# Mutating an antibody against a Capnocytophaga barrel protein

The target was the stress responsive alpha/beta barrel protein from Capnocytophaga.

Target sequence: MRKLTFLAGALIALVLTACGKKAPVLYDKEGFKETIALFNDSPVKDKEFLLVYFQSEKALEDNTLHFGRFIYPDNDKMVKQEFNFPKEWKDATALDNVKKEGEFFKLKDINTDKVVEKVKEGIEKFKDEFPDYENFNVSCIFLESDGTAGGYKVGFRMEFTEIGKGKSYQRIGRKRTVTTTYYRVLAEQKDGEWTFESEEK

Starting antibody Fv, numbered sequentially along each chain: VH: EVQLQQSGPVLVKPGASVKISCKASGYTFTDYKMHWVRQSNGKSLEWIGRIGIRLYDDSYKHNFKDKASLTVDKSSSTAYMELHSLTSEDSAVYYCARDPYDYWGQGTTLTVSS VL: QAVVTQESALTTSPGETVTLTCRSSTGDVREGHKVNWVQEKPDHLFTGLIAGTRYRLPGVPARFSGSLIGDKAALTITGAQTEDEAIYFCALRDRPITVFGGGTKLTVL

In silico complex, binder last:
Amino acid sequence: MRKLTFLAGALIALVLTACGKKAPVLYDKEGFKETIALFNDSPVKDKEFLLVYFQSEKALEDNTLHFGRFIYPDNDKMVKQEFNFPKEWKDATALDNVKKEGEFFKLKDINTDKVVEKVKEGIEKFKDEFPDYENFNVSCIFLESDGTAGGYKVGFRMEFTEIGKGKSYQRIGRKRTVTTTYYRVLAEQKDGEWTFESEEK
Amino acid sequence: EVQLQQSGPVLVKPGASVKISCKASGYTFTDYKMHWVRQSNGKSLEWIGRIGIRLYDDSYKHNFKDKASLTVDKSSSTAYMELHSLTSEDSAVYYCARDPYDYWGQGTTLTVSS
Amino acid sequence: QAVVTQESALTTSPGETVTLTCRSSTGDVREGHKVNWVQEKPDHLFTGLIAGTRYRLPGVPARFSGSLIGDKAALTITGAQTEDEAIYFCALRDRPITVFGGGTKLTVL
């Protein structure tokens, strides 16, 4: 059943590529390559970016592209433009008090394999420093200009659980309810080193 | 020490727009989100929205999503709120507050008068 | 969205213990609401007291504490002082928004 349903789902996804797409996984190499490729035919394809940000839905186990945010210069202003998968674009909004300074990067400058490798590097660094956690899920990847032409830094957000404490089961009558306690960090590089900031303080 | 210094009081006509500033000092500006809150008639507090300075992520209360626009200038450690299409119902004292509401600006009185 | 309800006014005396409460219309107040308590003194001076339901912010006197009591959040002032006369607001995080209570005017006679 599931194998046939999955194969039919995959064929429907290929047919529905013209009408609707299956969301790519954000932090695996194929999924991130597909994510970037999506924007090569979009309103932002030729922009120079200060920031490119991708996010999944808020569910703990969701690691697919749901939302994008793009910050780029437009004339003398920086603008923010946001995207909801599969094809919903919001109008660009001026960031009147964010000045155009330095150099930026383009979609073509993004090495998708290296971005994913960098995210995995950050996850391993976190595991080494904080060994009591498991069930890591990357819910956000972002690229920020480093001020040089085509240069950028990689950051990400992830959720995780304490070893042995992630899920709890409750029964009320015949109904079974699952509750998941999780933590969240924003990971980015400062002065060449990974830093991790809790987001649920 | 941590300070949030807001721009001065504003008197405008209905239909106008206004931009209120909130200059932060005494801490690393990009490490904290900034909230905006208004107080009408010296009584209730109403949350308007918040902006994450690091990643430009903003969120608004539903009734303010077309009324308010939140921005930041990282180089000057200043947060801004622009309010549009003002009516007399928007007359209030407006505050910036650092997440988790530990430090607040002194308030900016907005008067919208016909 | 939630309506957050607080006592309109409370009166206490110096040295007494007083507890202010914060209730949500949508159900029990829980740790995940990350309740904030904020003090407003007469010249529109707002200061944070408690964040994350129970964590006293730096510089806040030890007599202030936050907790959950039953289905409500609570701010307890143990040994109230005359300088504690103020308006106290609670705020609940109902992600992504914050909902403030109506405020409690505390009088210390």

Every structure here, and every gain, loss or tie, was computed rather than measured.

## H:L55G and L:R95A

The first mutant paired H:L55G in the heavy chain with L:R95A in the light chain, and scored below the starting baseline. In CDR-H2, H:Leu55 had rested against the target's Leu51, Tyr53, Phe142 and Leu186, with a backbone hydrogen bond to Arg69 (target residues carry no prefix). In CDR-L3, L:Arg95 had sat near the similarly charged Arg184.

The mutant could not be placed reliably on the target. Glycine has no side chain, so lost hydrophobic packing was a plausible cause, although the mutations were not tested separately.

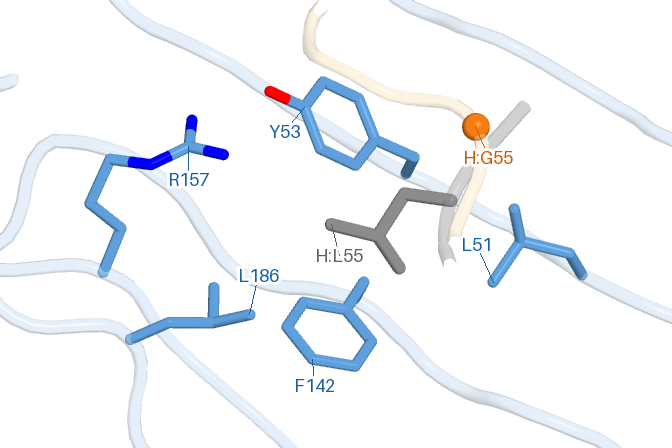
H:L55G near Leu51, Tyr53, Phe142 and Leu186, with the old residue in gray, the new one in orange and target residues in blue. Each close-up shows one of several predicted models, with close polar atoms joined by dashes; the text goes by what most predictions agree on, which may be fewer bonds.

## L:R95K

With L:R95K, predicted affinity was about the same. Lysine kept a positive charge near Arg184, so any repulsion presumably remained. Elsewhere, L:Lys34 gained a hydrogen bond to the backbone of Lys201, while H:Leu55 lost contact with Leu186. The baseline stayed.

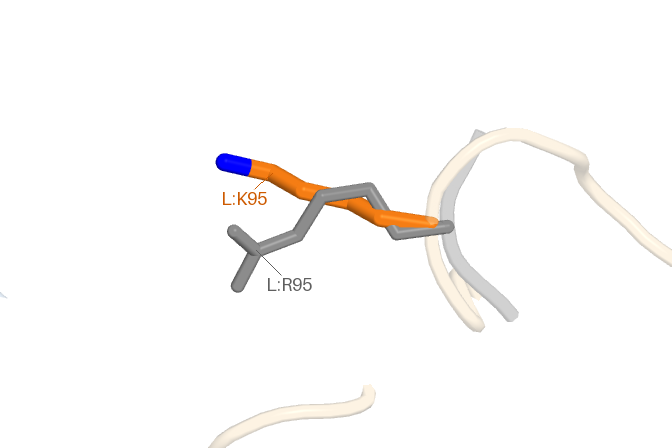
L:R95K, with no target residue near enough to draw.

## H:R54I and L:K34G

Combining H:R54I and L:K34G gave lower predicted affinity, and neither was kept. H:Arg54, in CDR-H2, had formed salt bridges with Glu144 and Glu188, whereas isoleucine only grazed them and the nearby hydrophobic patch. In CDR-L1, glycine gave up the contact between L:Lys34 and Glu200.

The antibody also shifted, gaining hydrogen bonds elsewhere but losing the backbone bond between H:Tyr56 and Lys80. Depriving the glutamates of a positive partner may have hurt, though either mutation could have contributed.

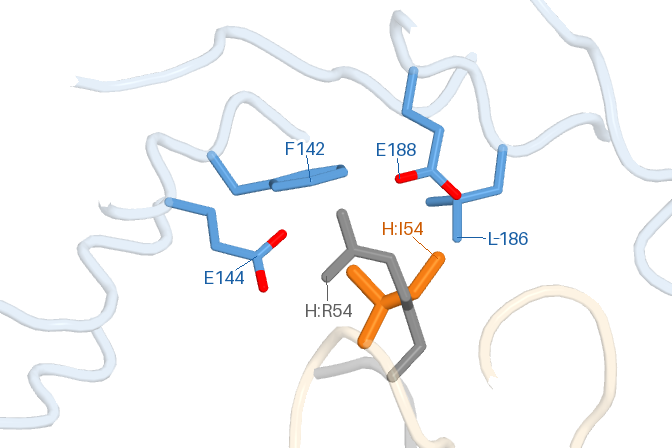
H:R54I beside Phe142, Glu144, Leu186 and Glu188.

## L:P96F

The L:P96F mutant scored below the baseline and was dropped. L:Pro96, in CDR-L3, had made no consistent target contact, and the mutant's binding position was uncertain, so contacts did not explain the loss. Proline restricts the backbone and may have helped shape the loop.

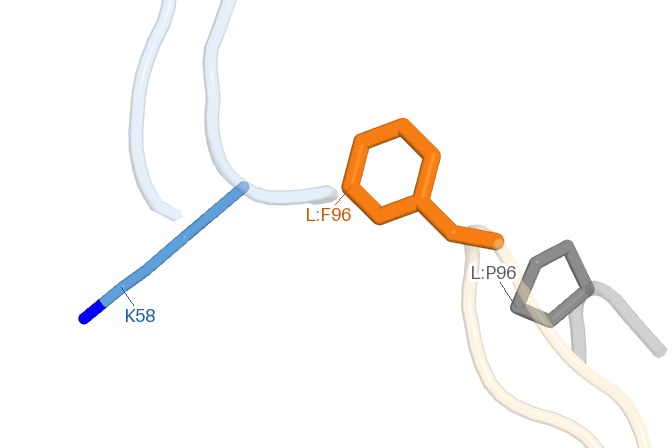
L:P96F with the target's Lys58.

## L:R95Y

L:R95Y scored level with the baseline and was not adopted. Tyrosine removed the positive charge near Arg184 but found no lasting partner as the antibody shifted. This suggested that the apparent repulsion had cost little.

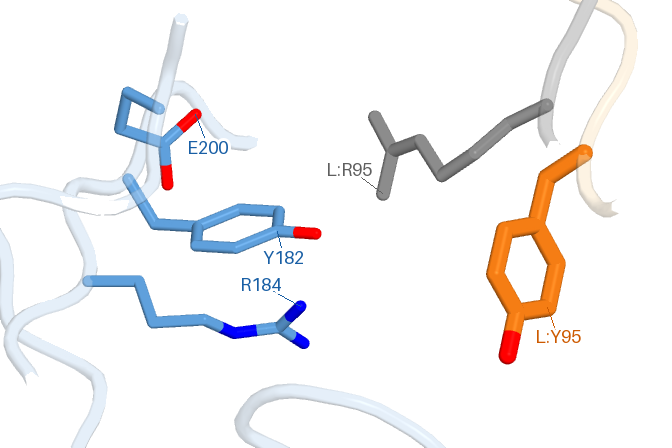
L:R95Y with Tyr182, Arg184 and Glu200.

## L:K34L and L:P96T

Predicted affinity was lower for L:K34L with L:P96T, so the baseline stood. L:Lys34 had leaned against Glu200, while L:Pro96 had lacked a regular partner. No dependable arrangement emerged for the mutant. Leucine may have suited the acidic neighbor poorly, or losing proline may have disturbed CDR-L3.

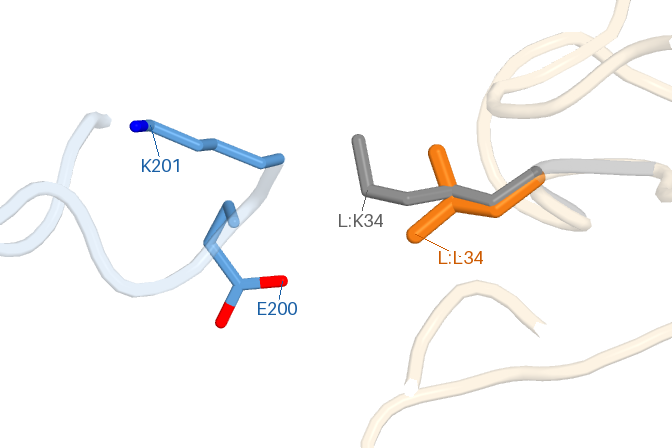
L:K34L near Glu200 and Lys201.

## L:K34R

L:K34R left predicted affinity essentially unchanged. Arginine turned the contact with Glu200 into a salt bridge, and in the shifted complex H:Tyr56 reached Leu51 while L:Arg95 moved away from Arg184. These attractive-looking changes brought no net benefit, and lysine stayed.

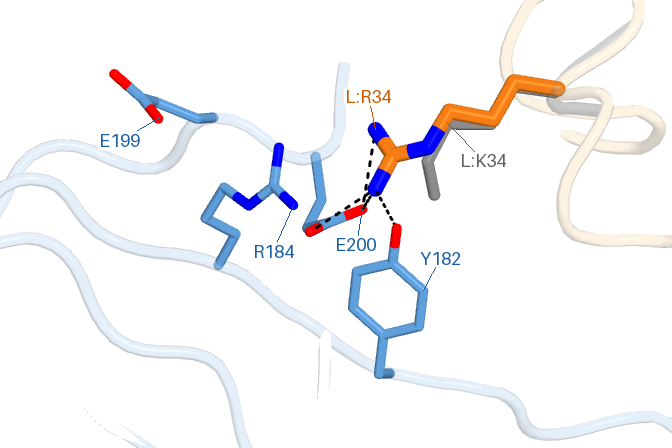
L:K34R with Tyr182, Arg184, Glu199 and Glu200.

## H:R54M and H:L55I

Together, H:R54M and H:L55I scored below the baseline and were discarded. The original pair had engaged both the glutamates and the hydrophobic patch, but the mutant had no trustworthy placement. Methionine cannot form salt bridges, and isoleucine branches closer to the backbone than leucine, so charge, shape or both could have mattered.

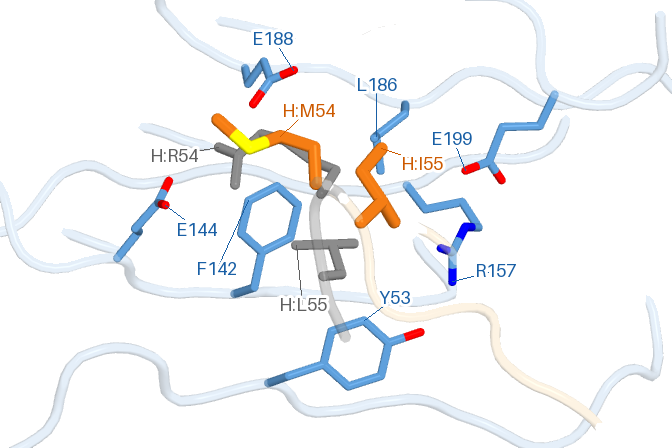
H:R54M and H:L55I among Tyr53, Phe142, Glu144, Leu186 and Glu188.

## H:L55S

H:L55S scored far below the baseline and was rejected. A small polar serine replaced the leucine that had covered Leu51, Tyr53, Phe142 and Leu186, and the complex could no longer be modelled with confidence. As a lone mutation, it offered clearer evidence that this position needed a substantial nonpolar side chain.

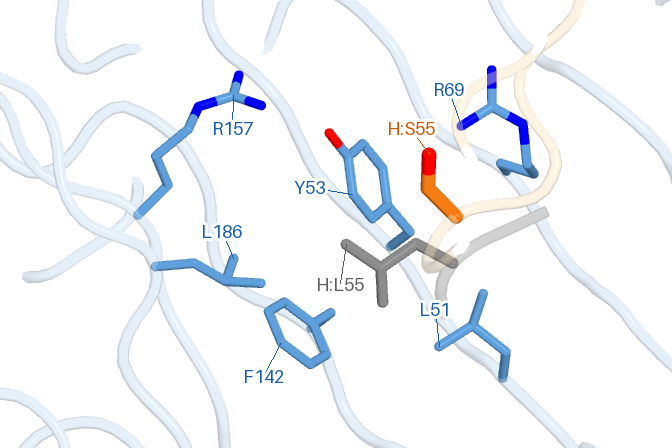
H:L55S with Leu51, Tyr53, Arg69, Phe142 and Leu186.

## H:D99Q

With H:D99Q, predicted affinity was higher, and this mutant became the baseline. The mutation removed a negative charge from CDR-H3, and the antibody shifted on the target. Neither aspartate nor glutamine held a consistent target contact, so direct interactions did not account for the gain.

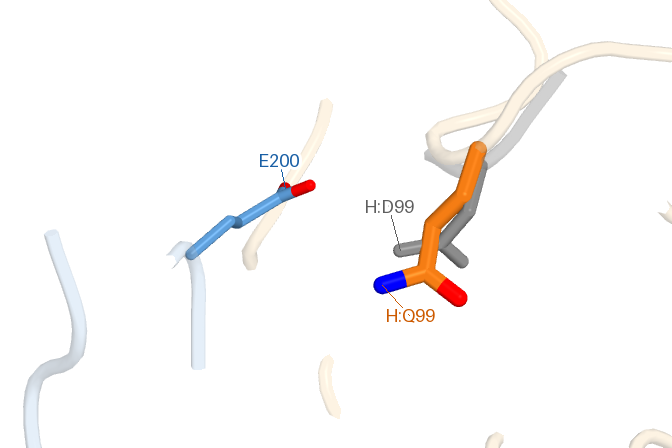
H:D99Q with the target's Glu200.

## H:L55F

H:L55F scored above the new baseline and was carried forward alongside H:D99Q. Phenylalanine kept leucine's partners, Leu51, Tyr53, Phe142 and Leu186, and the backbone hydrogen bond to Arg69. Its larger, flat ring probably filled this partly aromatic patch better.

As the complex adjusted, H:Arg54 recovered the Glu144 salt bridge seen in the starting design and moved away from the positive Lys190, though it lost its close packing against Glu188. L:Lys34 came near the like charge of Arg184.

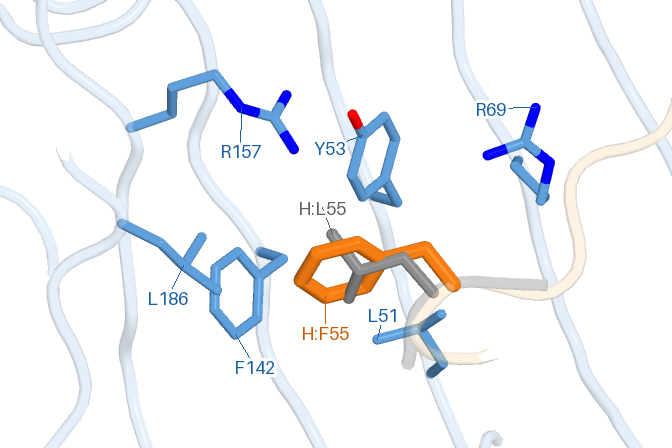
H:L55F among Leu51, Tyr53, Arg69, Phe142 and Leu186.

## H:Q99N

H:Q99N made no appreciable difference to predicted affinity. Glutamine only brushed Glu200 in the current baseline, and the shorter asparagine did likewise. The amide's reach seemed unimportant, and glutamine was retained.

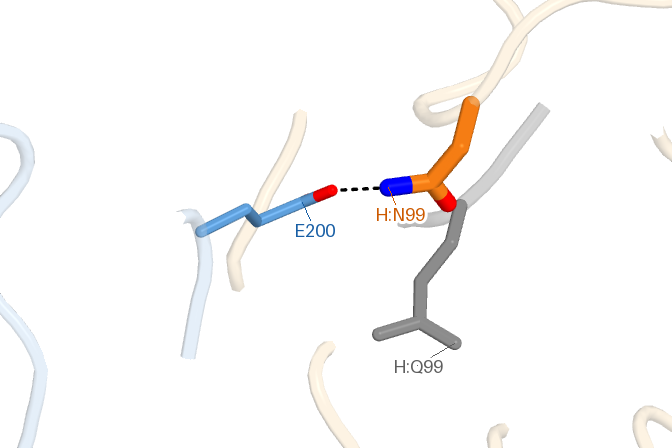
H:Q99N beside Glu200.

## H:F55W and L:R95L

For H:F55W plus L:R95L, predicted affinity was far lower, and both were abandoned. H:Phe55 had occupied the hydrophobic patch, while L:Arg95 had only skimmed the target's Gln55 and Glu57. The mutant's contacts could not be assigned reliably.

Tryptophan may have been too bulky for the patch. The neutral single mutations at L:Arg95 made that reading plausible, but leucine was never tested alone there.

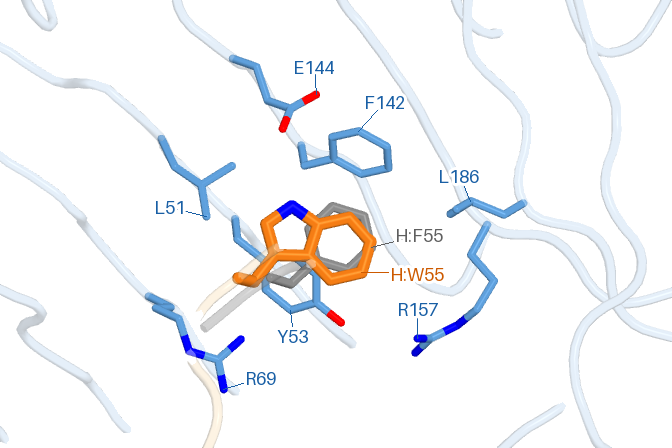
H:F55W with Leu51, Tyr53, Phe142, Glu144 and Leu186.

## L:E31T and L:Y55K

The mutant carrying L:E31T and L:Y55K roughly tied with the baseline and was set aside. These positions, in CDR-L1 and CDR-L2, had no persistent target contact before or after, which probably explained their tolerance of altered charge.

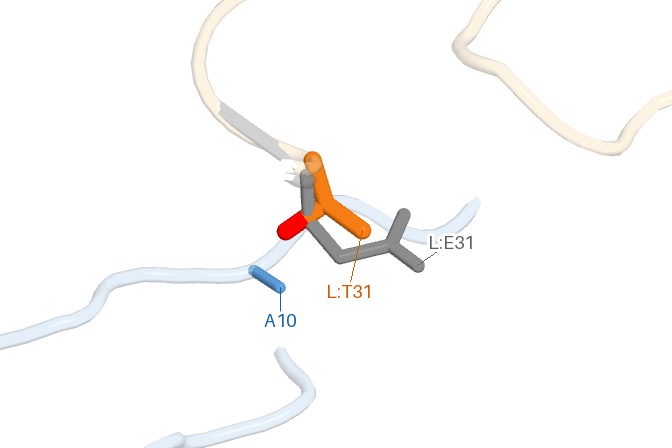
L:E31T with the target's Ala10.

## H:Q99E and L:R95K

Predicted affinity held about steady with H:Q99E and L:R95K, leaving the baseline in place. The antibody shifted, and the faint contacts of H:Gln99 with Glu200 and of L:Arg95 with Gln55 and Glu57 disappeared. Glutamate restored a negative charge without an evident penalty in this pair, so charge removal alone seemed an unlikely explanation for the earlier H:D99Q gain.

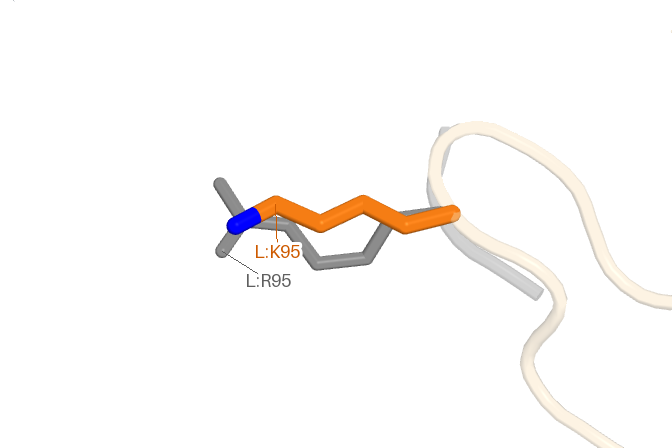
L:R95K, with no target residue within drawing range.

## H:G52Y and H:R54K

H:G52Y with H:R54K scored above the baseline, and both CDR-H2 mutations were kept. Where glycine had lacked a stable contact, H:Tyr52 lay against Glu199 and hydrogen-bonded to it. H:Lys54 preserved the salt bridges with Glu144 and Glu188 and added packing against Phe142 and Leu186, consistent with lysine's charged tip and nonpolar stem.

The antibody shifted too. H:Asp57 gained a salt bridge with Arg69, while H:Phe55 lost its backbone bond to that residue and H:Tyr56 lost contact with Leu51. Neither mutation was tested alone, so the credit belonged to the pair.

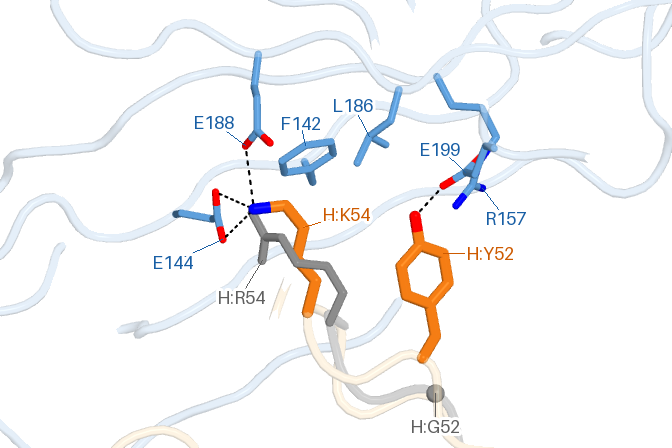
H:G52Y and H:R54K with Phe142, Glu144, Leu186, Glu188 and Glu199.

## The resulting design

The best design carried H:G52Y, H:R54K, H:L55F and H:D99Q, with an unchanged light chain. It scored far above the starting antibody, and its interface was predicted with moderate confidence.

Final sequences: VH: EVQLQQSGPVLVKPGASVKISCKASGYTFTDYKMHWVRQSNGKSLEWIGRIYIKFYDDSYKHNFKDKASLTVDKSSSTAYMELHSLTSEDSAVYYCARQPYDYWGQGTTLTVSS VL: QAVVTQESALTTSPGETVTLTCRSSTGDVREGHKVNWVQEKPDHLFTGLIAGTRYRLPGVPARFSGSLIGDKAALTITGAQTEDEAIYFCALRDRPITVFGGGTKLTVL

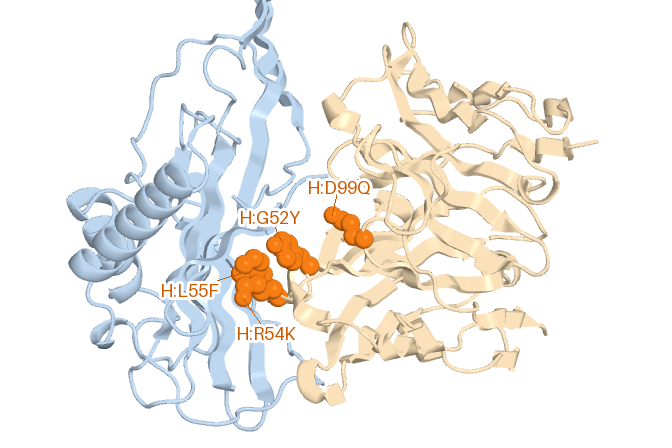
The whole final complex, with the target in pale blue, the antibody in pale orange and the mutated side chains as orange spheres.

## What the predictions favored

CDR-H2 carried most of the modelled interface. The clearest preference was at H:55, for a sizeable hydrophobic side chain against Leu51, Tyr53, Phe142 and Leu186, with phenylalanine ahead of leucine. Next to it, the favored designs kept a positive residue at H:54 for Glu144 and Glu188, and the best paired lysine there with H:Tyr52 reaching Glu199.

Further along the loop, H:Tyr56 covered Ile71, Leu95 and Val98, while H:Asp57 and H:Asp58 paired with Arg69 and Lys80. These positions were never mutated, so their importance was inferred from structure alone. At H:99, glutamine was favored over aspartate for unclear reasons, and asparagine did about as well.

The predictions argued most directly against serine at H:55 and phenylalanine in place of L:Pro96. Paired mutations also cautioned against glycine, isoleucine or tryptophan at H:55, uncharged residues at H:54 or L:34, and threonine at L:96. No light-chain mutation tried raised predicted affinity. Overall, the models favored a well-sized aromatic ring on the hydrophobic patch, flanked by charges complementary to the target's.